User: A tryptophan sits amid leucines and valines on the helix that forms much of this site, with arginine-bearing loops alongside. The target is an SGNH/GDSL hydrolase family protein from Actinomycetes.

Its sequence is: MRYVALGDSFTEGVGDPAPGGGLRGWADLVAAGLAAGRDEPVHYANLAIRGRLIDQIVDQQLPAALALEPAPTVMTFNGGGNDMMRAGWDTGHVVDLCLRVVAATADAGVSLIMLSGPDPTARLPRGRVFADRADAMMAALHDLGERHDHVTFVHNYGDAEMRRAAYWSPDRLHLNPLGHSRVAARVLTAMGVPTDLPRDDAPDPSAPGVLGEARYVATYVLPWLARRLTGRSSGDGREPKHPGWVEVPRASSL

The starting minibinder is: MKLTFDELKARLSPRHRDIILRFGEKYGLSRDQVYDILESAVGQDDYEVKDDVLETLEGFANR

Backbone model:
């Protein structure tokens, strides 16, 4: 099995630091879950880069994924979350880009898992704008999953449990380790792969006070603001964590 | 040459500078922090980018 993941910060694993440095994330956990029950090696690539817009994912990561040697057998695709928070949103354009992924994977004989991100709107400043765009995209993705036999849709946006603060990192935009584990469990279940990954039951953190909100703004909002006003992206100059195939370590006996 | 605080405010639309000032007041930003935001906004030539970013900042200011 050769698994390639496409996307942005959600798929890169932002919010889920790895024990040895770098990022883990739900896609690493999916790759590990696929390897756990197999006699054959699982190969994994992850082309995701934080800050990418869906045009960049489809125009750059999709052809790179399909050009891997040997060819992928399974792909996960996620995109559009960064786009939903920007001017110039066009649901029809985003759906057309998703259709290009569906067509390209069908032509290549690749099984496609399309994911929505979880619903962040409880803590976003323009939540209604995001929700309206997300609702339109979710309807289209559901339809694509119904109409195409090689496509499975994992509807994380509709998962009410992941709206709870317990699954989100302090930046309120990215999942924490429990949130990434829940996404990985949902993906593995959708693939028919048994998994013991944790996916529920943590208490919500205490609401921040005035000083906690000021610290949040200084730590997360101001750096974001500076990047946006100067034309920078958090993904500028970054390379994918796995631009080519790596063999997945079997699960530790620990 | 570094612009003054009042010169930066004068170079922004009334709406955009009001958003920045209300955000700074709400979250207790220092004058230097507010200055840096004003300067970055004045330096952004693309109005659509500037307006989009500052509408998001307004969302924070209105919470």
């Amino acid at each position: 099995m050769r698994y390639v993941a496409l996307g942005d910060s959600f798929t890169e694993g932002v919010g889920d630091p790895a024990p040895g440095g770098g990022l883990r994330g739900w896609a690493d956990l999916v790759a590990a879950g696929l390897a756990a029950g197999r006699d054959e090696p699982v190969h994994y690539a992850n082309l995701a880069i934080r800050g990418r817009l869906i045009d960049q994912i489809v125009d750059q990561q999709l052809p790179a994924a399909l050009a891997l040697e040997p060819a992928p057998t399974v792909m996960t695709f996620n995109g559009g979350g960064n786009d939903m928070m920007r001017a110039g949103w066009d649901t029809g354009h985003v759906v057309d880009l998703c259709l290009r992924v569906v067509a390209a994977t069908a032509d290549a004989g690749v099984s496609l898992i399309m994911l929505s991100g979880p619903d962040p709107t409880a803590r976003l400043p323009r939540g209604r704008v995001f929700a309206d765009r997300a609702d339109a995209m979710m309807a289209a993705l559901h339809d694509l999953g119904e109409r195409h036999d090689h496509v499975t849709f994992v509807h994380n946006y509709g998962d009410a449990e992941m709206r709870r603060a317990a699954y989100w990192s302090p930046d309120r935009l990215h999942l924490n380790p429990l949130g990434h584990s829940r996404v990985a469990a949902r993906v593995l279940t959708a693939m028919g792969v048994p998994t013991d990954l944790p996916r529920d039951d943590a208490p919500d953190p205490s609401a921040p006070g005035v000083l906690g909100e000021a610290r949040y703004v200084a730590t997360y909002v101001l750096p974001w603001l500076a990047r946006r006003l100067t034309g920078r992206s958090s993904g500028d100059g970054r390379e994918p964590k796995h631009p080519g195939w790596v063999e997945v370590p079997r699960a530790s006996s620990l | 040459m570094k612009l003054t605080f009042d010169e930066l405010k004068a170079r922004l639309s009334p709406r955009h500078r009001d958003i920045i000032l209300r955000f700074g007041e709400k979250y207790g930003l220092s004058r230097d922090q507010v200055y840096d935001i004003l300067e970055s906004a004045v330096g952004q030539d693309d109005y659509e980018v500037k307006d989009d970013v500052l509408e998001t900042l307004e969302g924070f200011a209105n919470r």

How should I read comparisons between variants?

Advisor: All structures and binding effects here are computed, with none measured in a laboratory. Each variant is built on the current lead, initially the starting design, and compared with it. Residues numbered up to 63 are the binder's; all higher numbers, including that tryptophan, Trp224, are the target's.

User: How does T56M stack up against the current lead?

Advisor: Far behind it in predicted binding. Thr56, in binder helix 4, hydrogen-bonds to target Arg126 and rests against Trp224. With methionine, the binder cannot be placed reliably, which suggests this spot suits a small polar side chain.

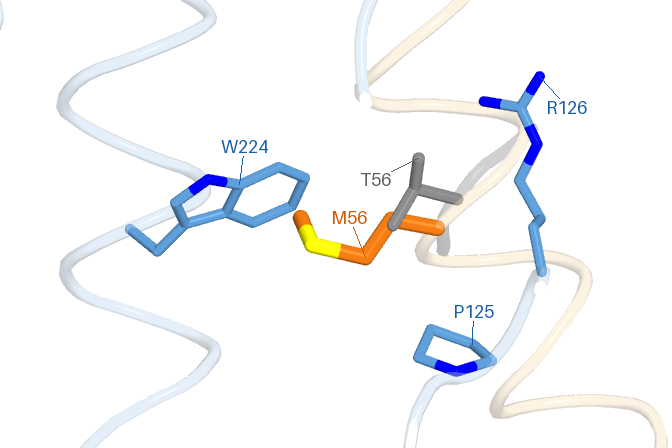
T56M overlaid on the earlier pose near Pro125, Arg126 and Trp224, with the old side chain gray, the new orange and target residues blue. Dashes in these pictures mark polar contacts in a single prediction; the text goes by what most predictions agree on, which may be fewer bonds.

User: Which direction does binding move with I37K and A41L?

Advisor: Sharply downward, as modelled. In helix 3, Ile37 lies against Leu225 and Ala41 grazes Leu229. The variant finds no dependable pose. A charge among leucines or extra bulk at 41 could each be responsible.

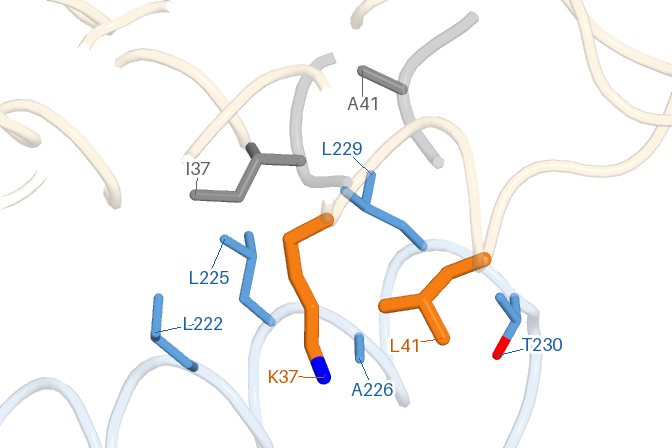
I37K and A41L overlaid on the earlier pose near Leu222, Leu225 and Leu229.

User: What is the expected outcome of A41L with L57Q?

Advisor: Probably much diminished binding, again with an uncertain pose. Leu57 in helix 4 meets Leu225, a hydrophobic partner that glutamine would match poorly. A41L appears in both paired variants, however, so it could account for both drops.

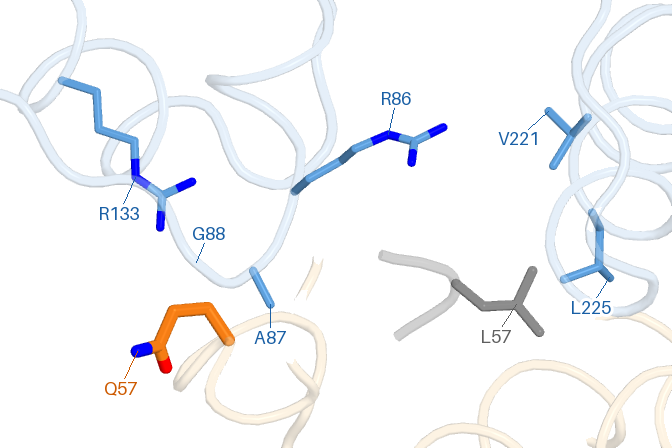
L57Q overlaid on the earlier pose, with Val221 and Leu225 among the residues drawn.

User: Does Q44S gain or lose affinity?

Advisor: It gains predicted affinity and becomes the current lead. Gln44, in the loop after helix 3, touches Leu229 and hydrogen-bonds to its backbone. Serine keeps only the touch, but binder Val49 now reaches Arg228 and Lys50 reaches Leu229. The shorter side chain may let helix 4 settle closer.

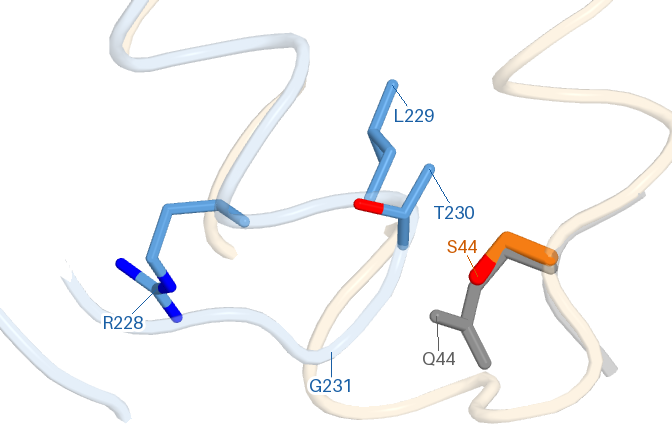
Q44S beside Arg228, Leu229 and Thr230.

User: How does V49M with K50D compare?

Advisor: It is predicted to trail far behind. Met49 gives up valine's contact with Arg228 and only skims Leu229, while Asp50 trades lysine's Leu229 contact for a salt bridge to Arg228. Binder Val53 also loses Leu225 and Leu229, so the new charge pair apparently cannot repay the lost packing.

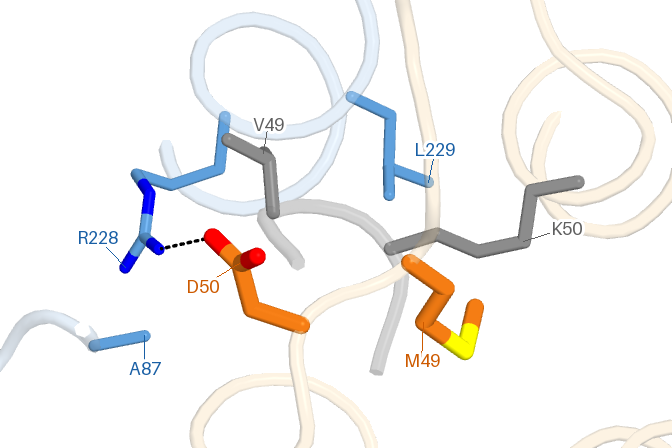
V49M and K50D near Ala87, Arg228 and Leu229.

User: Which way does binding go with E55D and R63M?

Advisor: Upward in the prediction, and both edits carry forward. In helix 4, Asp55 still touches Arg126 but lacks glutamate's salt bridge. Terminal Arg63 hydrogen-bonds to the Arg123 backbone and touches Pro125, but sits near the like-charged Arg172. Methionine instead lies against Leu124 and Pro125. Relieving repulsion and adding hydrophobic contact may help, though neither edit is isolated.

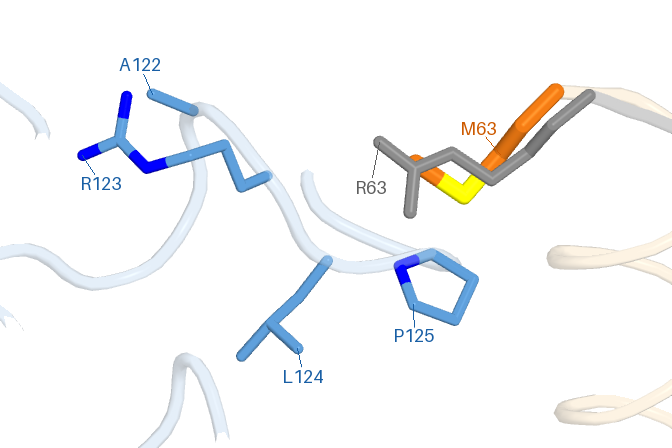
R63M beside Arg123, Leu124 and Pro125.

User: What should I expect from L29A with D55G?

Advisor: Probably far weaker binding. Leu29, in the loop after helix 2, brushes Val217 and Leu222, whereas alanine makes no lasting contact. Gly55 nearly loses Arg126, and glycine can also destabilize a helix. Either edit may contribute.

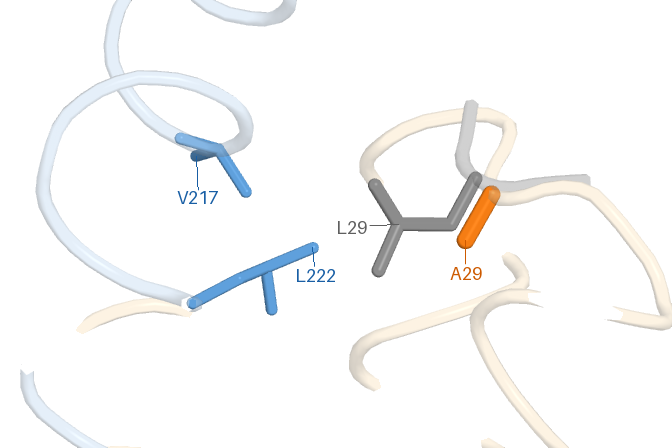
L29A near Val217 and Leu222.

User: Does S40Y with E48L gain or lose affinity?

Advisor: It loses a great deal of modelled affinity. Ser40 in helix 3 grazes Leu225 and Leu229, and tyrosine makes fuller contact with Leu229. But Leu48 in helix 4 drops glutamate's contact with Ala87, while binder Gln33 and Ile37 lose Leu222 and Ser44 loses Leu229. The ring may displace its neighbours, though E48L could also be the cause.

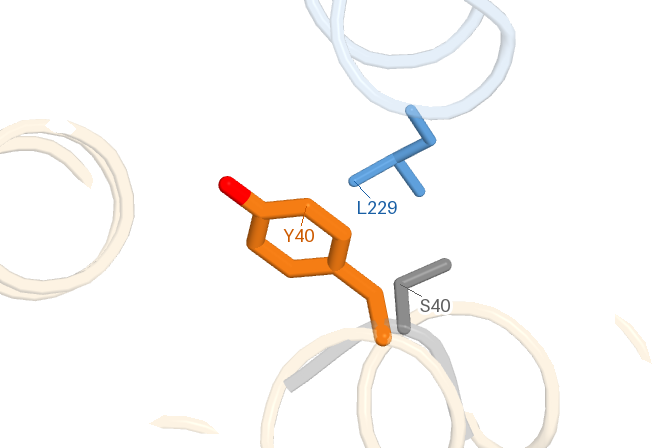
S40Y beside Leu229, with the old binder overlaid on the new pose.

User: Where does E48V with D52R stand?

Advisor: Behind the current lead in predicted binding. Val48 keeps the Ala87 contact. Asp52, in helix 4, forms salt bridges with Arg126 and Arg228 and hydrogen-bonds to the Ala87 backbone. Arginine forfeits these and approaches Arg133, so charge reversal is the likelier explanation.

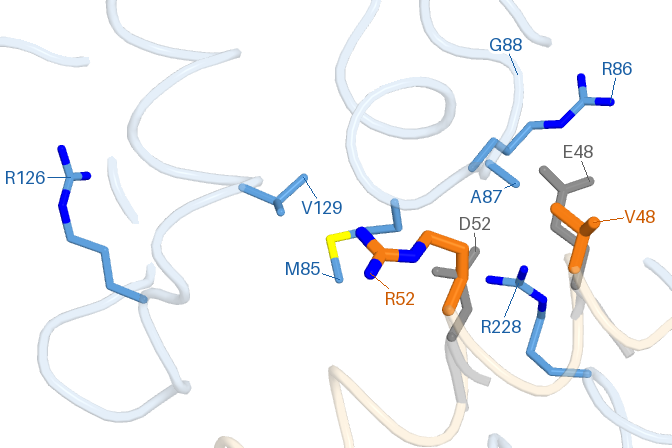
E48V and D52R near Ala87, Arg126 and Arg228.

User: Which direction do S44Y and M63W take binding?

Advisor: Steeply downward, by prediction. Tyr44 adds Thr230 to serine's Leu229 contact, and Trp63 adds Arg123 to methionine's Leu124 and Pro125. Meanwhile, binder Glu48 loses Ala87 and Val49 loses Arg228. The larger rings touch more residues but may unseat helix 4.

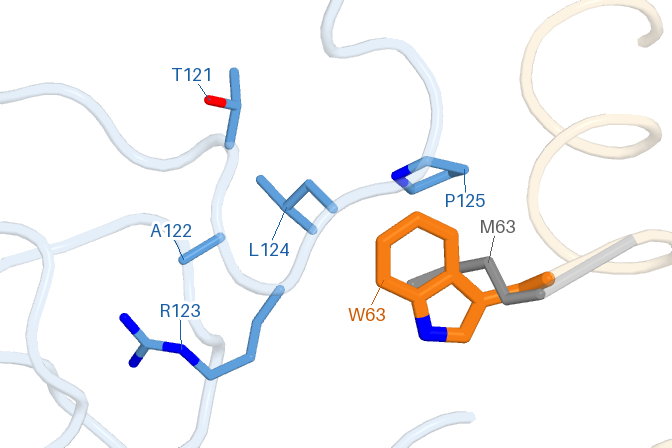
M63W beside Arg123, Leu124 and Pro125.

User: What is the likely outcome of F23S?

Advisor: Much weaker binding is expected. Phe23 in helix 2 rests on Val217, and serine has no steady hold on the target. Scattered new contacts elsewhere evidently do not replace a large hydrophobic ring, which may also support the binder's fold.

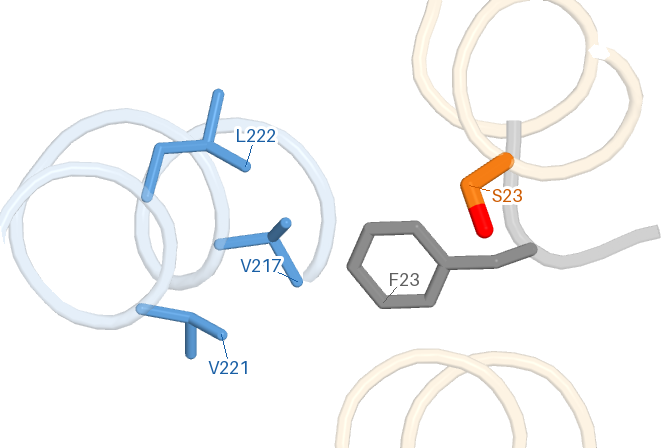
F23S near Val217, Val221 and Leu222.

User: Does affinity rise or fall with L29I?

Advisor: Computed affinity falls heavily. Isoleucine touches Val217 more fully than leucine does and binder Phe23 gains Leu222, although position 29 no longer brushes Leu222 and Ser44 loses Leu229. These contacts do not explain so large a drop.

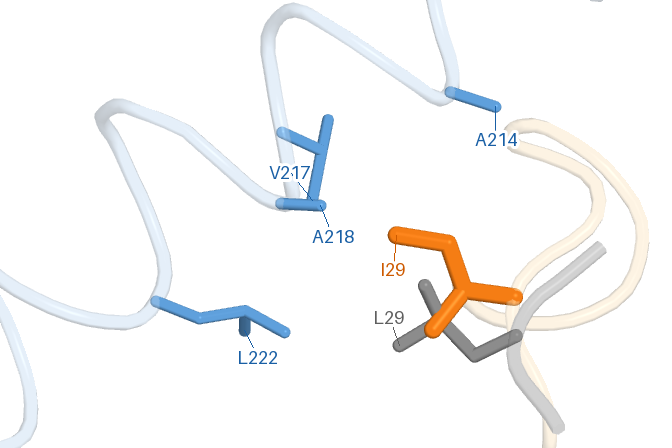
L29I near Val217, Ala218 and Leu222.

User: How does S40L with F60Y stack up?

Advisor: It is predicted to come out ahead and becomes the current lead. Leu40 turns serine's glancing contacts into hydrophobic packing against Ala226 and Leu229. In helix 4, Tyr60 keeps phenylalanine's contacts with Pro125, Tyr216 and Val221 and adds a hydrogen bond to Tyr216. Both look useful, but their shares are unknown.

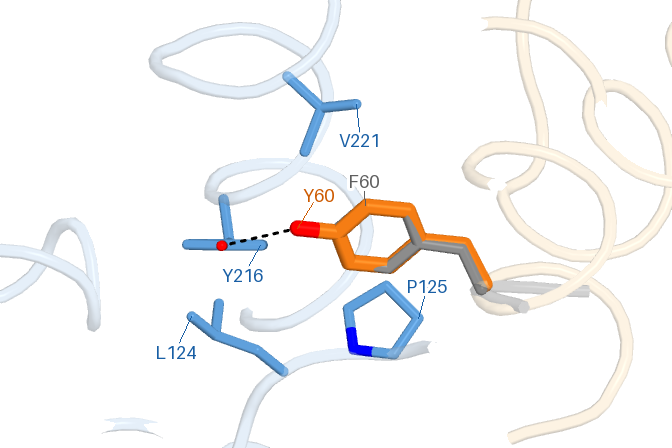
F60Y beside Pro125, Tyr216 and Val221.

User: Which way does binding move with Y60L and M63A?

Advisor: Far downward, as modelled. Leu60 retains Pro125 and Val221 but loses Tyr216, hydrogen bond included. Ala63 lets go of Leu124 and Pro125, and binder Thr56 loses its hydrogen bond to Arg126. The smaller side chains probably leave this loop poorly covered.

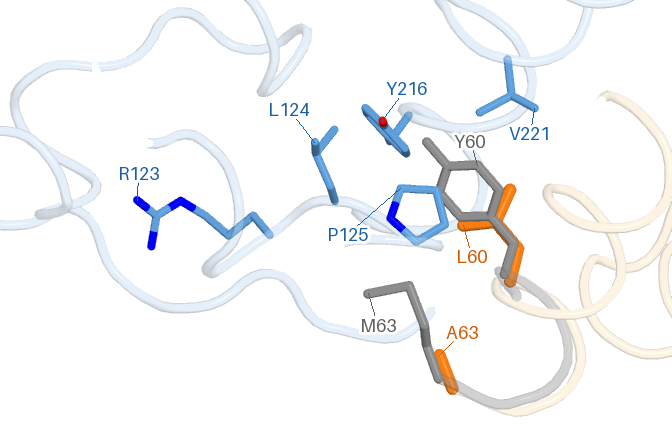
Y60L and M63A near Leu124, Pro125, Tyr216 and Val221.

User: What is expected of S44G with D52L?

Advisor: Probably greatly diminished binding. Gly44 hardly reaches Leu229. Leu52 picks up Met85 and Val129 but surrenders aspartate's salt bridges and its hydrogen bond to Ala87, and the hydrogen bonds from binder Thr56 and Tyr60 also vanish. Leucine seems ill suited between arginines, though the glycine may contribute.

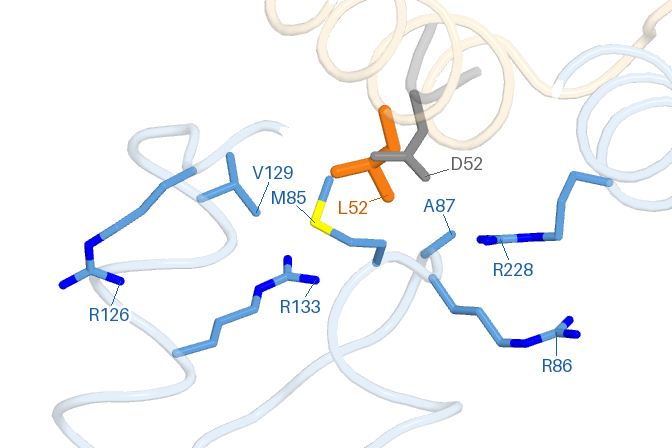
D52L near Met85, Ala87, Arg126 and Arg228.

User: Does D52E gain or lose affinity?

Advisor: Neither; predicted affinity is about the same, and the current lead stays. Glutamate keeps the Arg228 salt bridge and the Ala87 hydrogen bond, while Arg126 loses its links to both position 52 and Thr56. Keeping the negative charge seems to matter more than keeping every partner.

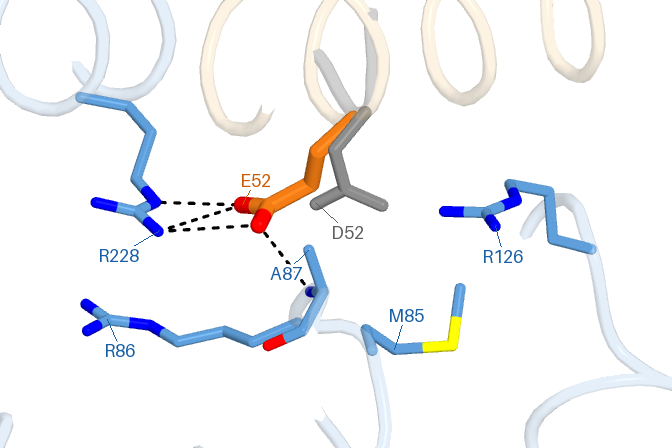
D52E near Ala87, Arg126 and Arg228.

User: How does N62D compare?

Advisor: Roughly level in predicted binding, and it is not carried forward. At this end of helix 4, neither asparagine nor aspartate holds a lasting target contact, which fits the flat result.

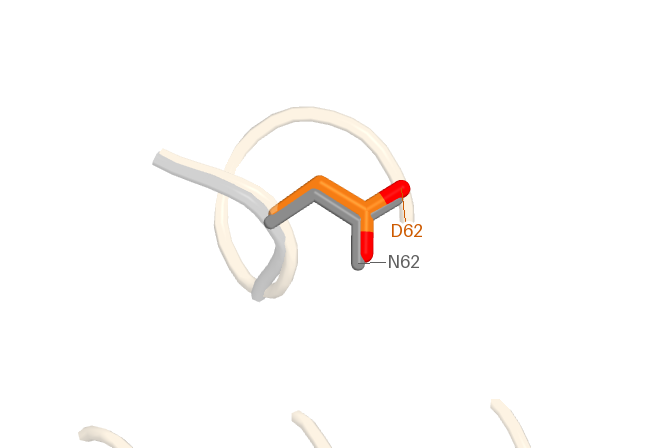
N62D, with no target residue close enough to draw.

User: Which direction does binding move with V53K?

Advisor: Strongly downward, in the prediction. Val53 in helix 4 nestles among Trp224, Leu225, Arg228 and Leu229. Lysine keeps Trp224 and Arg228 but loses both leucines, and binder Leu40 and Ser44 lose Leu229. A long, positive side chain probably fits neither the hydrophobic hollow nor the adjacent arginine.

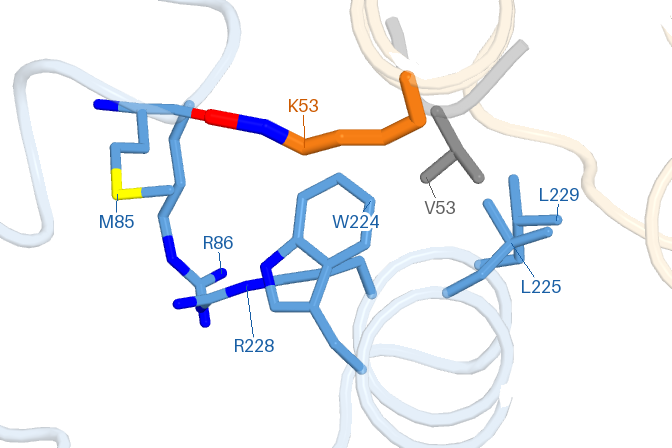
V53K near Trp224, Leu225, Arg228 and Leu229.

User: Which design is best overall?

Advisor: The one carrying S40L, Q44S, E55D, F60Y and R63M. It is predicted to bind far better than the start, with a confidently modelled interface.

Its sequence is: MKLTFDELKARLSPRHRDIILRFGEKYGLSRDQVYDILELAVGSDDYEVKDDVLDTLEGYANM

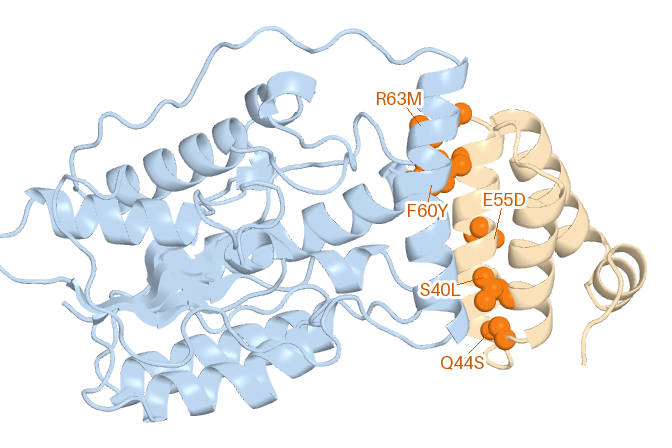
The final complex, with the target pale blue, the binder pale orange and side chains that differ from the start as orange spheres.

User: What does this target want from a binder?

Advisor: The predictions favor hydrophobic cover along the target helix from Val217 to Leu229. Phe23, Tyr27 and Leu29 cover one end, and Ile37, Leu40, Val53 and Leu57 continue along it. Single edits support a large hydrophobic side chain at 23, leucine over isoleucine at 29 and a compact nonpolar residue at 53.

Around target Arg126 and Arg228, they favor an acid at binder position 52 and a small hydrogen-bonding threonine at 56. Serine is preferred to glutamine at 44. Near Pro125 and Tyr216, they favor Tyr60 and Met63, although these, like Leu40 and Asp55, rest on paired edits.

They argue against positive charge at 52 or 53, methionine at 56 and serine at 23. Less certainly, they disfavor large rings at 40, 44 and 63, leucine at 41, polar replacements at 37 and 57, and trimming contact residues to alanine or glycine.